# Editing a nanobody against 2-C-methyl-D-erythritol 4-phosphate cytidylyltransferase

The target, from an unclassified Paraburkholderia and possibly one domain of the enzyme: MTRRLFALIPCAGTGSRSGSALPKQYRTLAGRALLHYTLAAFDALSEFAQTLVVISPDDPHFDARRFSGLRFAVSRCGGASRQASVLTGLMQLVEFGATDADWVLVHDAAR

The starting nanobody: EVQLVESGGGVVQPGGSLRLSCVASRITSDINLMAWYRQTPGNQRDWLATIDSGGRILYADSVKGRFTVSRDNAKNTVYLQMNSLRPEDTALYYCRDLTYQYWGQGTLVTVSS

Folding the sequences together gives this model.
Amino acid sequence: MTRRLFALIPCAGTGSRSGSALPKQYRTLAGRALLHYTLAAFDALSEFAQTLVVISPDDPHFDARRFSGLRFAVSRCGGASRQASVLTGLMQLVEFGATDADWVLVHDAAR
Amino acid sequence: EVQLVESGGGVVQPGGSLRLSCVASRITSDINLMAWYRQTPGNQRDWLATIDSGGRILYADSVKGRFTVSRDNAKNTVYLQMNSLRPEDTALYYCRDLTYQYWGQGTLVTVSS
């Protein structure tokens, strides 16, 4: 039995109430989306077996091709709250091979 | 959209080997993170292994040492090499795109003496 570390990045809360065109995680810094830097940080850490990004079911901004070469999975299972998105994301990690012996780090997309 | 097609299943005797292939069509699938699963009748799908675009692999304990995953990015193909097959390895084998959560239709492996 191995104990593994998974990263879970809830990205369904956009902050895009009618006045905001682009959620924070998709805003750019030095030509890359902020989400790119978060994914790259986890990809660089050999301790992390897998990283799961949870986006809203109808997220119009996410494009996995912009993050090509980085190791992550995406699920359009995000809910109305960060808590709901974390819950559904944890359920998705089980389908991914996570067990109750594994550790999950919940990390914001734009930090 | 992604279309995943598994092939290479068949009938083999215990101790034998098979190599499964999973070909991904559509550029939008972007073969980043792929996984192999298997399913016996009446049971849920069991995760076997995951491979990323850079070739890093995780294996389930149940198959570690007997199964090997590899990929050929130029062909958008992931492989599952199964060695030392046992009757309990009899199952329908699926590949899955974990980035977009697509499944293939599966390929049947029967290990029978």
């Amino acid at each position: 039995m191995t104990r593994r570390l998974f990263a879970l990045i809830p990205c369904a809360g956009t902050g895009s109430r009618s006045g905001s065109a682009l959620p924070k995680q998709y805003r750019t810094l030095a030509g890359r989306a902020l989400l790119h830097y978060t994914l790259a940080a986890f990809d660089a850490l050999s301790e992390f077996a897998q990283t799961l990004v949870v986006i809203s079911p109808d997220d119009p901004h996410f494009d996995a091709r912009r993050f090509s070469g980085l190791r992550f999975a995406v699920s359009r299972c995000g809910g109305a709250s960060r808590q709901a998105s974390v819950l559904t994301g944890l359920m998705q990690l089980v389908e991914f091979g996570a067990t109750d012996a594994d550790w999950v780090l919940v990390h914001d997309a734009a930090r | 959209e992604v279309q995943l097609v598994e092939s290479g299943g068949g009938v083999v005797q215990p101790g034998g080997s098979l190599r499964l292939s999973c070909v991904a069509s559509r550029i939008t699938s972007d073969i980043n993170l792929m996984a192999w699963y298997r399913q016996t009748p009446g049971n849920q799908r069991d995760w076997l292994a995951t491979i990323d675009s850079g070739g890093r692999i995780l294996y389930a304990d149940s198959v570690k040492g007997r199964f090997t995953v590899s990929r050929d990015n130029a062909k958008n193909t992931v492989y599952l090499q199964m060695n030392s097959l046992r009757p309990e390895d009899t199952a329908l084998y699926y590949c899955r795109d974990l980035t977009y959560q697509y499944w293939g239709q599966g390929t049947l492996v029967t290990v029978s003496s």

The site includes the target's strand at A73 to S75, the loop from L70 to F72 before it, and nearby A49, A64, E95 and F96. The binder initially lays L33, W47 and L98 against target F96, hydrogen-bonds to the strand's backbone through CDR3, and pairs R96 with target E95. Numbering is sequential along each chain, not by an antibody scheme.

All structures and outcomes come from a model's predictions and scoring, with no experiment to confirm them.

## L to F at position 33, L to M at position 98

What comes of exchanging two leucines, in CDR1 and CDR3?

Result: The candidate ranks better than the start, and both edits stay. Binder F33 keeps target A73 and F96, trading F72 for L52. Binder M98 still lies against F96, while its backbone bond moves from target V74 to S75. The pair may fit this hydrophobic patch more closely.

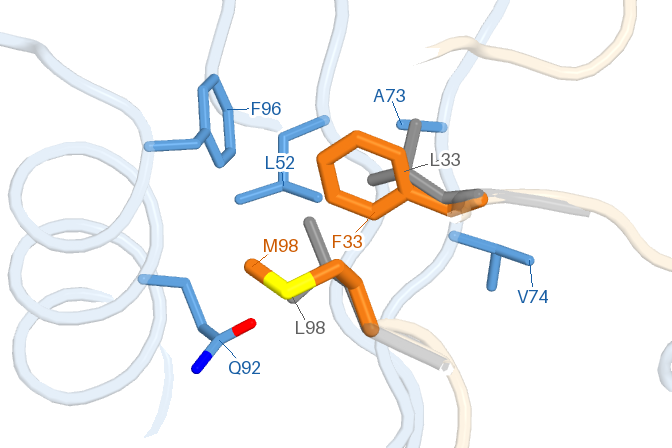
L to F at position 33 and L to M at position 98 near target A73 and F96, with the old binder laid onto the new pose, old side chains gray, new ones orange and target residues blue. Dashes in these pictures mark polar contacts in a single prediction; the text follows the consensus of the predictions, so the two can differ.

## T to A at position 28, S to G at position 53

How do smaller residues fare in CDR1 and CDR2?

Result: Predicted binding is greatly reduced, and no reliable pose emerges. Binder T28 has no lasting contact, whereas S53 hydrogen-bonds to the backbone of target L70 and F72, making loss of its hydroxyl the likelier cause.

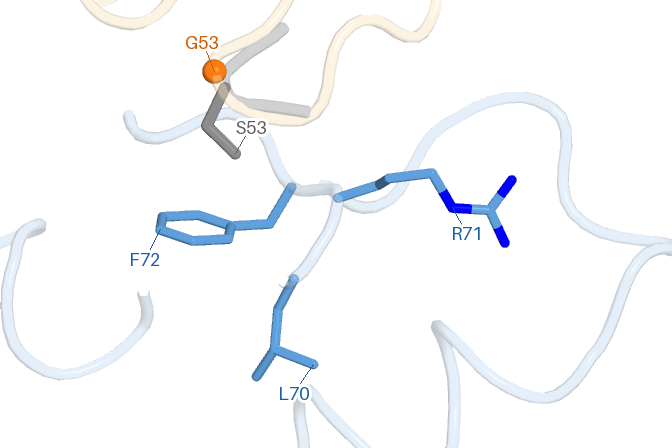
S to G at position 53, laid onto the earlier pose beside target L70 and F72.

## S to N at position 53

What does an amide do here?

Result: It comes out ahead in the prediction and is kept. Binder N53 retains bonds to the backbone of target L70 and F72, adds one to F67 and rests against F72. Its longer reach apparently outweighs the binder's lost contacts with target L52 and V74.

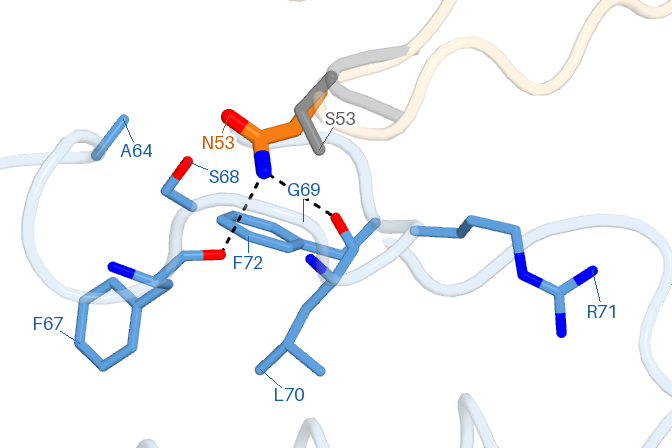
S to N at position 53, with target F67, L70 and F72.

## D to F at position 52, M to H at position 98

How do rings fare in CDR2 and CDR3?

Result: The candidate is far inferior by the score. Binder F52 touches target Q50, A73 and F96 but cannot make the aspartate's hydrogen bonds to Q50 and the F72 backbone. Binder H98 gains a bond to target Q92, while R56 loses two to the target backbone. The disrupted polar network may be responsible.

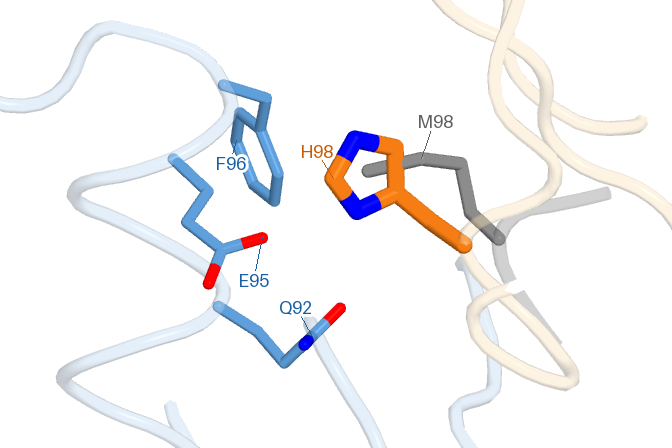
M to H at position 98, with target Q92, E95 and F96.

## N to L at position 32, L to N at position 58

What if CDR1 and CDR2 trade polar and hydrophobic residues?

Result: The predicted effect is positive, and both edits carry forward. Binder N32 only grazes target A64, whereas L32 nestles against A64 and V74, both nonpolar. Binder N58 replaces leucine's contacts with target A49 and F96 with a hydrogen bond to the A49 backbone. Either edit could supply the gain.

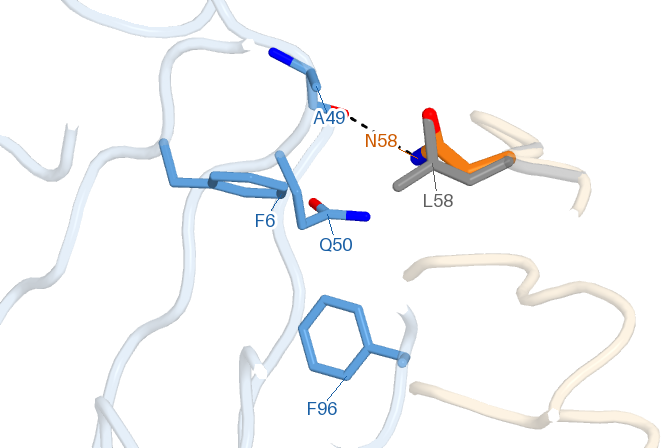
L to N at position 58, with target A49 and F96.

## F to L at position 33

What happens when this CDR1 leucine returns?

Result: It ranks far worse than the best design so far. Both side chains touch target A73 and F96, so the contacts alone do not explain the drop. The larger ring may fill the space better.

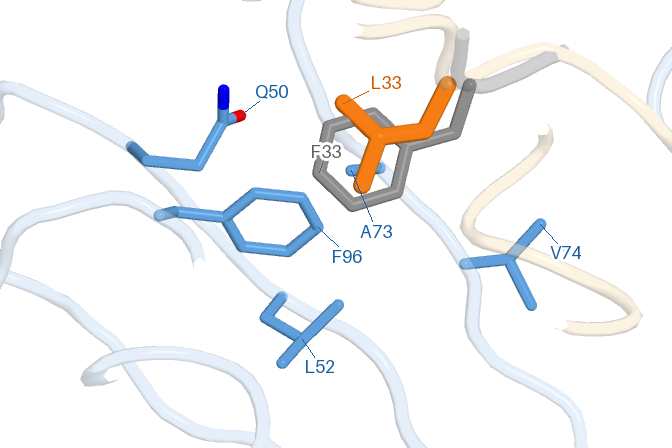
F to L at position 33, with target A73 and F96.

## F to Y at position 33, M to L at position 98

How does tyrosine in CDR1 combine with leucine in CDR3?

Result: The pair comes out far behind in the prediction. Binder Y33 leaves target A73 and F96 for V74, perhaps because its hydroxyl suits that nonpolar spot poorly. Binder L98 keeps F96 but lacks the bond to target S75, and binder L32 and T50 also lose contacts.

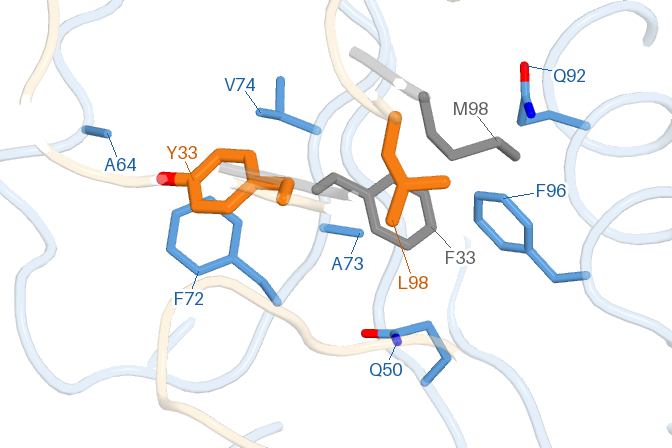
F to Y at position 33 and M to L at position 98, with target A73, V74 and F96.

## R to N at position 56, T to R at position 99

What follows from moving an arginine from CDR2 to CDR3?

Result: Predicted binding is sharply reduced, and the pose shifts. Binder R56, despite nearby like charge, bonds to the backbone of target F48 and R71; N56 merely brushes R71. Binder R99 reaches target L70 and F72, giving up threonine's hold on R76. Binder F33 and T50 both leave target F96, a plausible cost.

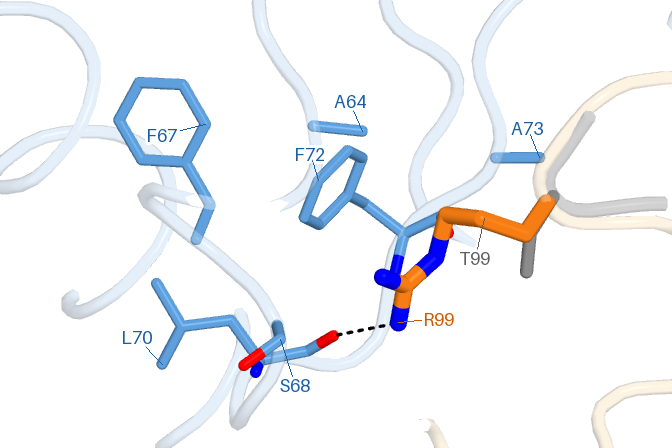
T to R at position 99 near target L70 and F72, with the old binder laid onto the new pose.

## N to G at position 53, Y to R at position 100

How does glycine in CDR2 pair with arginine in CDR3?

Result: The predicted effect is strongly negative, with no dependable pose. The edits remove the binder N53 side chain from target L70 and F72, and the binder Y100 ring from target R76. Either loss might matter, though both candidates with glycine at 53 lack a settled pose.

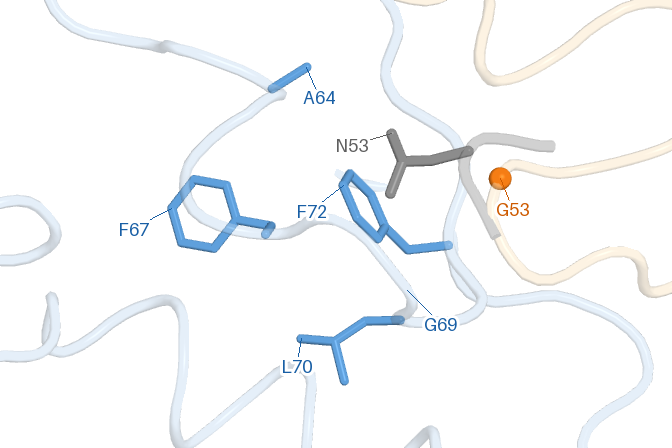
N to G at position 53, with target L70 and F72.

## M to Y at position 98

What does tyrosine bring to this CDR3 position?

Result: By the score, it is much inferior. Binder Y98 touches target F96 and bonds to S75 just as methionine does, so the contacts offer no explanation. A flexible side chain may simply fit better.

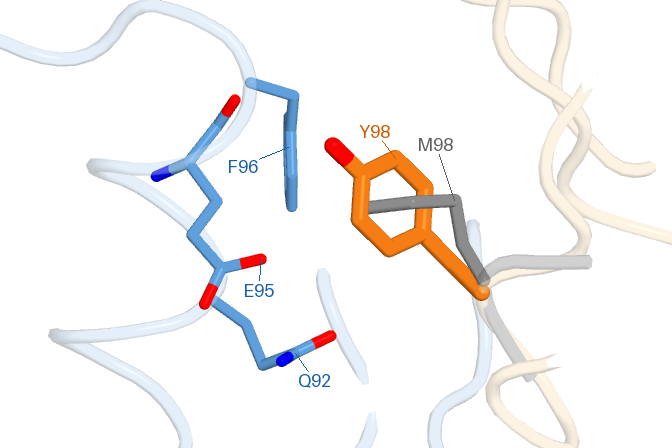
M to Y at position 98, with target Q92, E95 and F96.

## N to S at position 53, G to N at position 54

What if the asparagine moves one place along CDR2?

Result: The candidate ranks much worse, and its placement is uncertain. Serine at binder 53 supports a pose in earlier designs, so suspicion falls on replacing G54, whose backbone bonds to that of target L70.

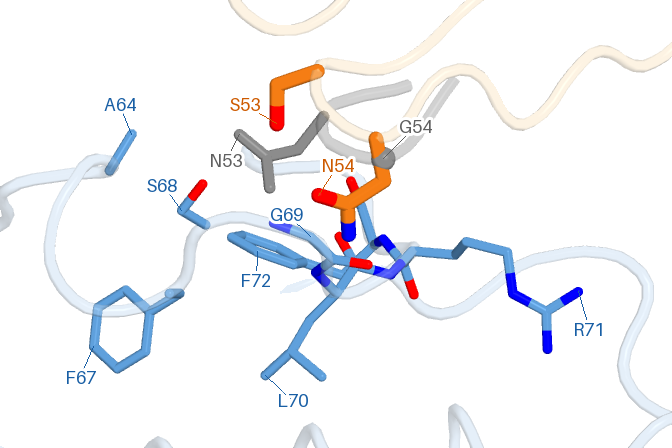
N to S at position 53 and G to N at position 54, laid onto the earlier pose beside target L70 and F72.

## L to I at position 32, G to S at position 54

How do two modest edits in CDR1 and CDR2 fare?

Result: They come out far behind in the prediction, in a shifted pose. Binder I32 moves from target A64 and V74 to G69 and R71, S54 loses the bond to target L70, and F33 leaves target A73 and F96. Either new side chain could be dislodging the binder.

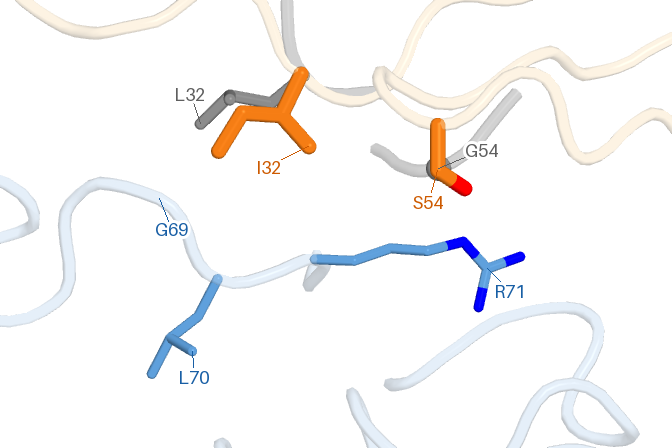
L to I at position 32 and G to S at position 54 near target G69, L70 and R71, with the old binder laid onto the new pose.

## G to F at position 54

What does phenylalanine alone do at this CDR2 position?

Result: Predicted binding is greatly reduced, and the model finds no convincing pose. Glycine takes little room and allows unusual backbone angles, and the binder's close approach to target L70 probably needs one or both properties.

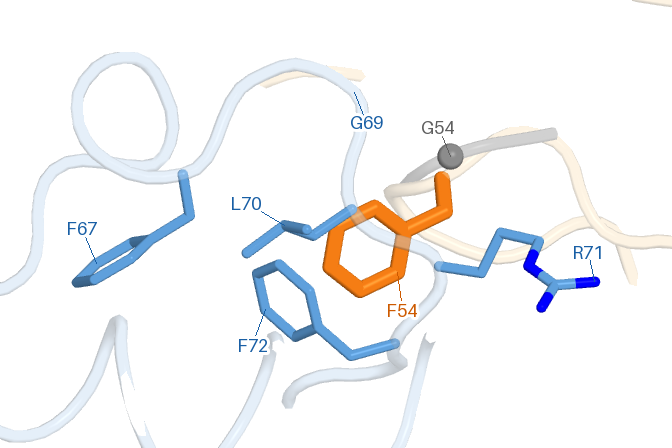
G to F at position 54, laid onto the earlier pose beside target L70 and R71.

## D to E at position 52, N to R at position 53

What do longer polar side chains do in CDR2?

Result: The candidate ranks far worse and docks differently. Binder E52 abandons target Q50 and F72 for a salt bridge with R4. Binder R53 bonds to target Q50 and the F72 backbone but loses L70. The original network seems sized for shorter residues.

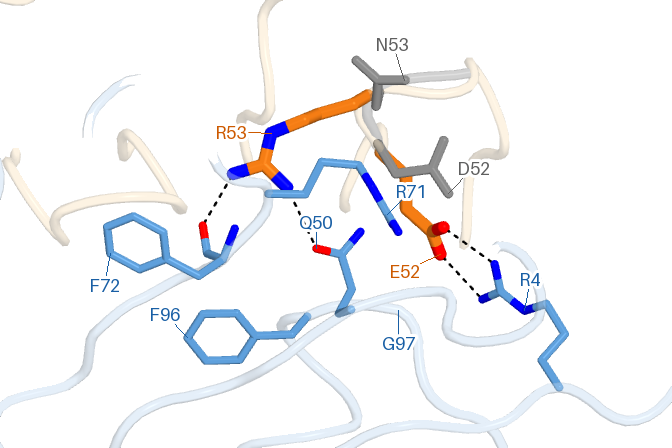
D to E at position 52 and N to R at position 53 near target R4, Q50 and F72, with the old binder laid onto the new pose.

## G to D at position 55, Y to R at position 100

What comes of adding opposite charges to CDR2 and CDR3?

Result: The candidate is superior by the score, and both edits are kept. Neither new residue holds a steady contact, and binder Y100's hydrogen bond and packing with target R76 disappear, so contacts do not explain the gain. Since R100 is tolerated here, glycine at 53 is the likelier culprit in their earlier pairing.

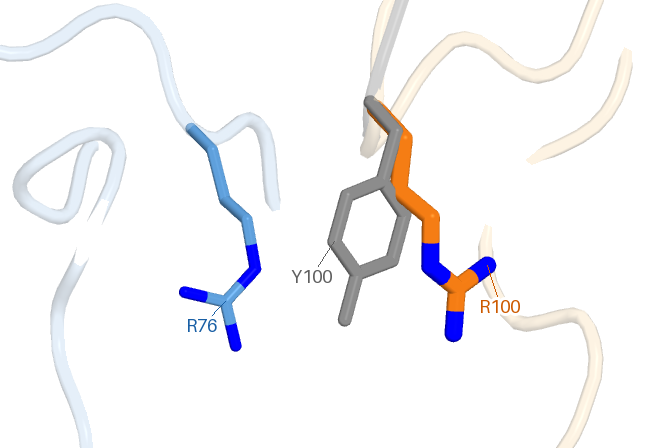
Y to R at position 100, with target R76.

## F to L at position 33, D to N at position 52

How does leucine in CDR1 combine with an amide in CDR2?

Result: The predicted effect is heavily negative, and no clear pose remains. Leucine at binder 33 is already costly alone. Removing binder D52's charge beside target R71 and Q50 may add to the harm.

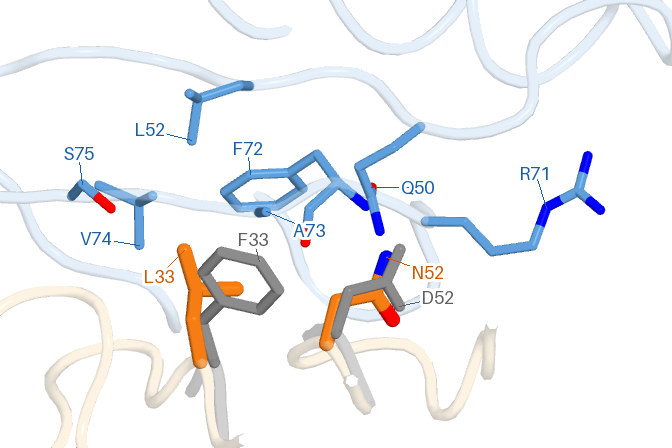
F to L at position 33 and D to N at position 52, laid onto the earlier pose beside target Q50, R71 and A73.

## G to F at position 54, N to K at position 58

What happens with both phenylalanine and lysine in CDR2?

Result: The pair ranks far worse, without a trustworthy pose. Binder F54 does this alone, so little can be learned about lysine replacing N58 and its bond to target A49.

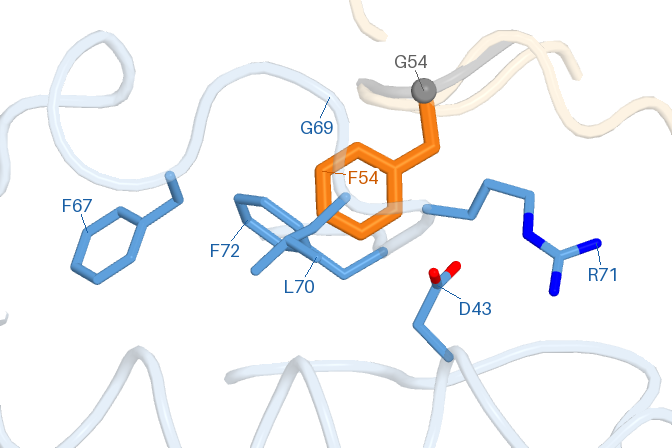
G to F at position 54, laid onto the earlier pose beside target L70 and R71.

## N to H at position 58, T to W at position 99

How does the binder take histidine in CDR2 and tryptophan in CDR3?

Result: It falls far behind in the prediction, with its position unresolved. Binder T99 sits against target V74 and R76 and bonds to their backbone, where tryptophan may be too bulky. Replacing binder N58, which bonds to target A49, could also contribute.

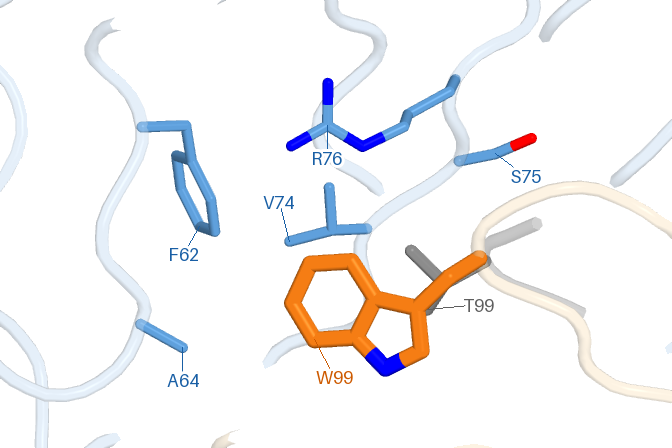
T to W at position 99, with target V74, S75 and R76.

## R to Y at position 56, N to Q at position 58

What do tyrosine and glutamine offer CDR2?

Result: Predicted binding is much reduced. Binder Y56 lies against target R71 without the like charge, but loses arginine's bonds to the F48 and R71 backbone. Binder Q58 bonds to target Q50 instead of A49. The lost backbone bonds probably outweigh any relief from repulsion.

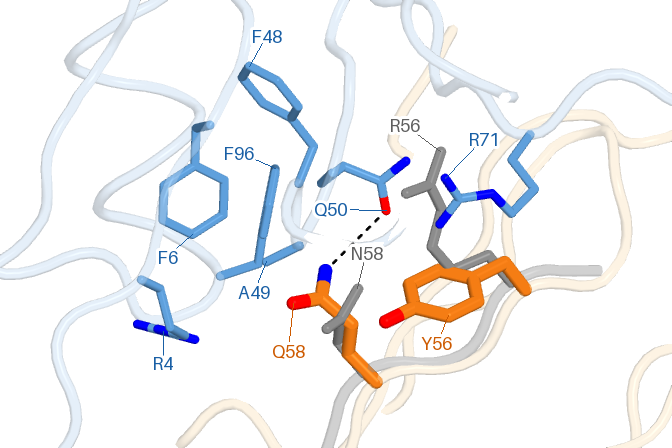
R to Y at position 56 and N to Q at position 58, with target F48, A49, Q50 and R71.

## The resulting design

The best design overall carries L32, F33, N53, D55, N58, M98 and R100. It ranks far better than the start, with a confidently predicted interface.

Its sequence: EVQLVESGGGVVQPGGSLRLSCVASRITSDILFMAWYRQTPGNQRDWLATIDNGDRINYADSVKGRFTVSRDNAKNTVYLQMNSLRPEDTALYYCRDMTRQYWGQGTLVTVSS

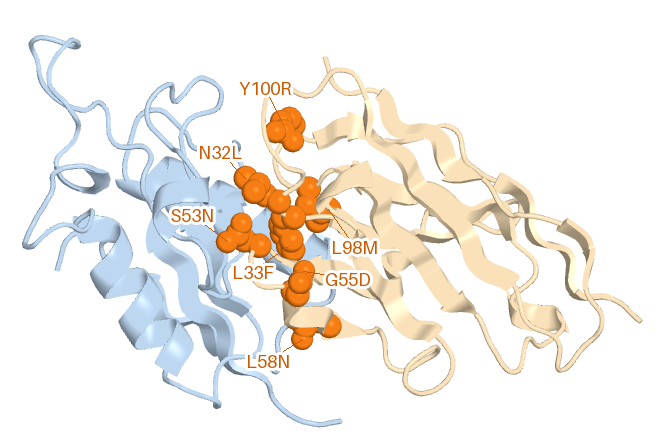
The whole final complex, with the target pale blue, the binder pale orange and side chains that differ from the start as orange spheres.

## What does this target want?

The predictions favor hydrophobic cover for target A73 and F96: phenylalanine at binder 33 and methionine at 98, with W47 and T50 also against F96. Leucine at binder 32 covers target A64 and V74.

They also favor hydrogen bonds to exposed target backbone. Binder D52, N53 and G54 hold the stretch from L70 to F72, R56 and N58 reach F48 and A49, and the small, polar T99 follows V74 to R76. Binder R96 keeps its salt bridge with target E95, though no candidate tests it.

The clearest things to avoid, by prediction, are leucine at binder 33, tyrosine at 98 and phenylalanine at 54, each costly alone. Paired edits also argue against other side chains at 54, glycine at 53, and replacing D52, R56 or T99, though there the blame is less certain.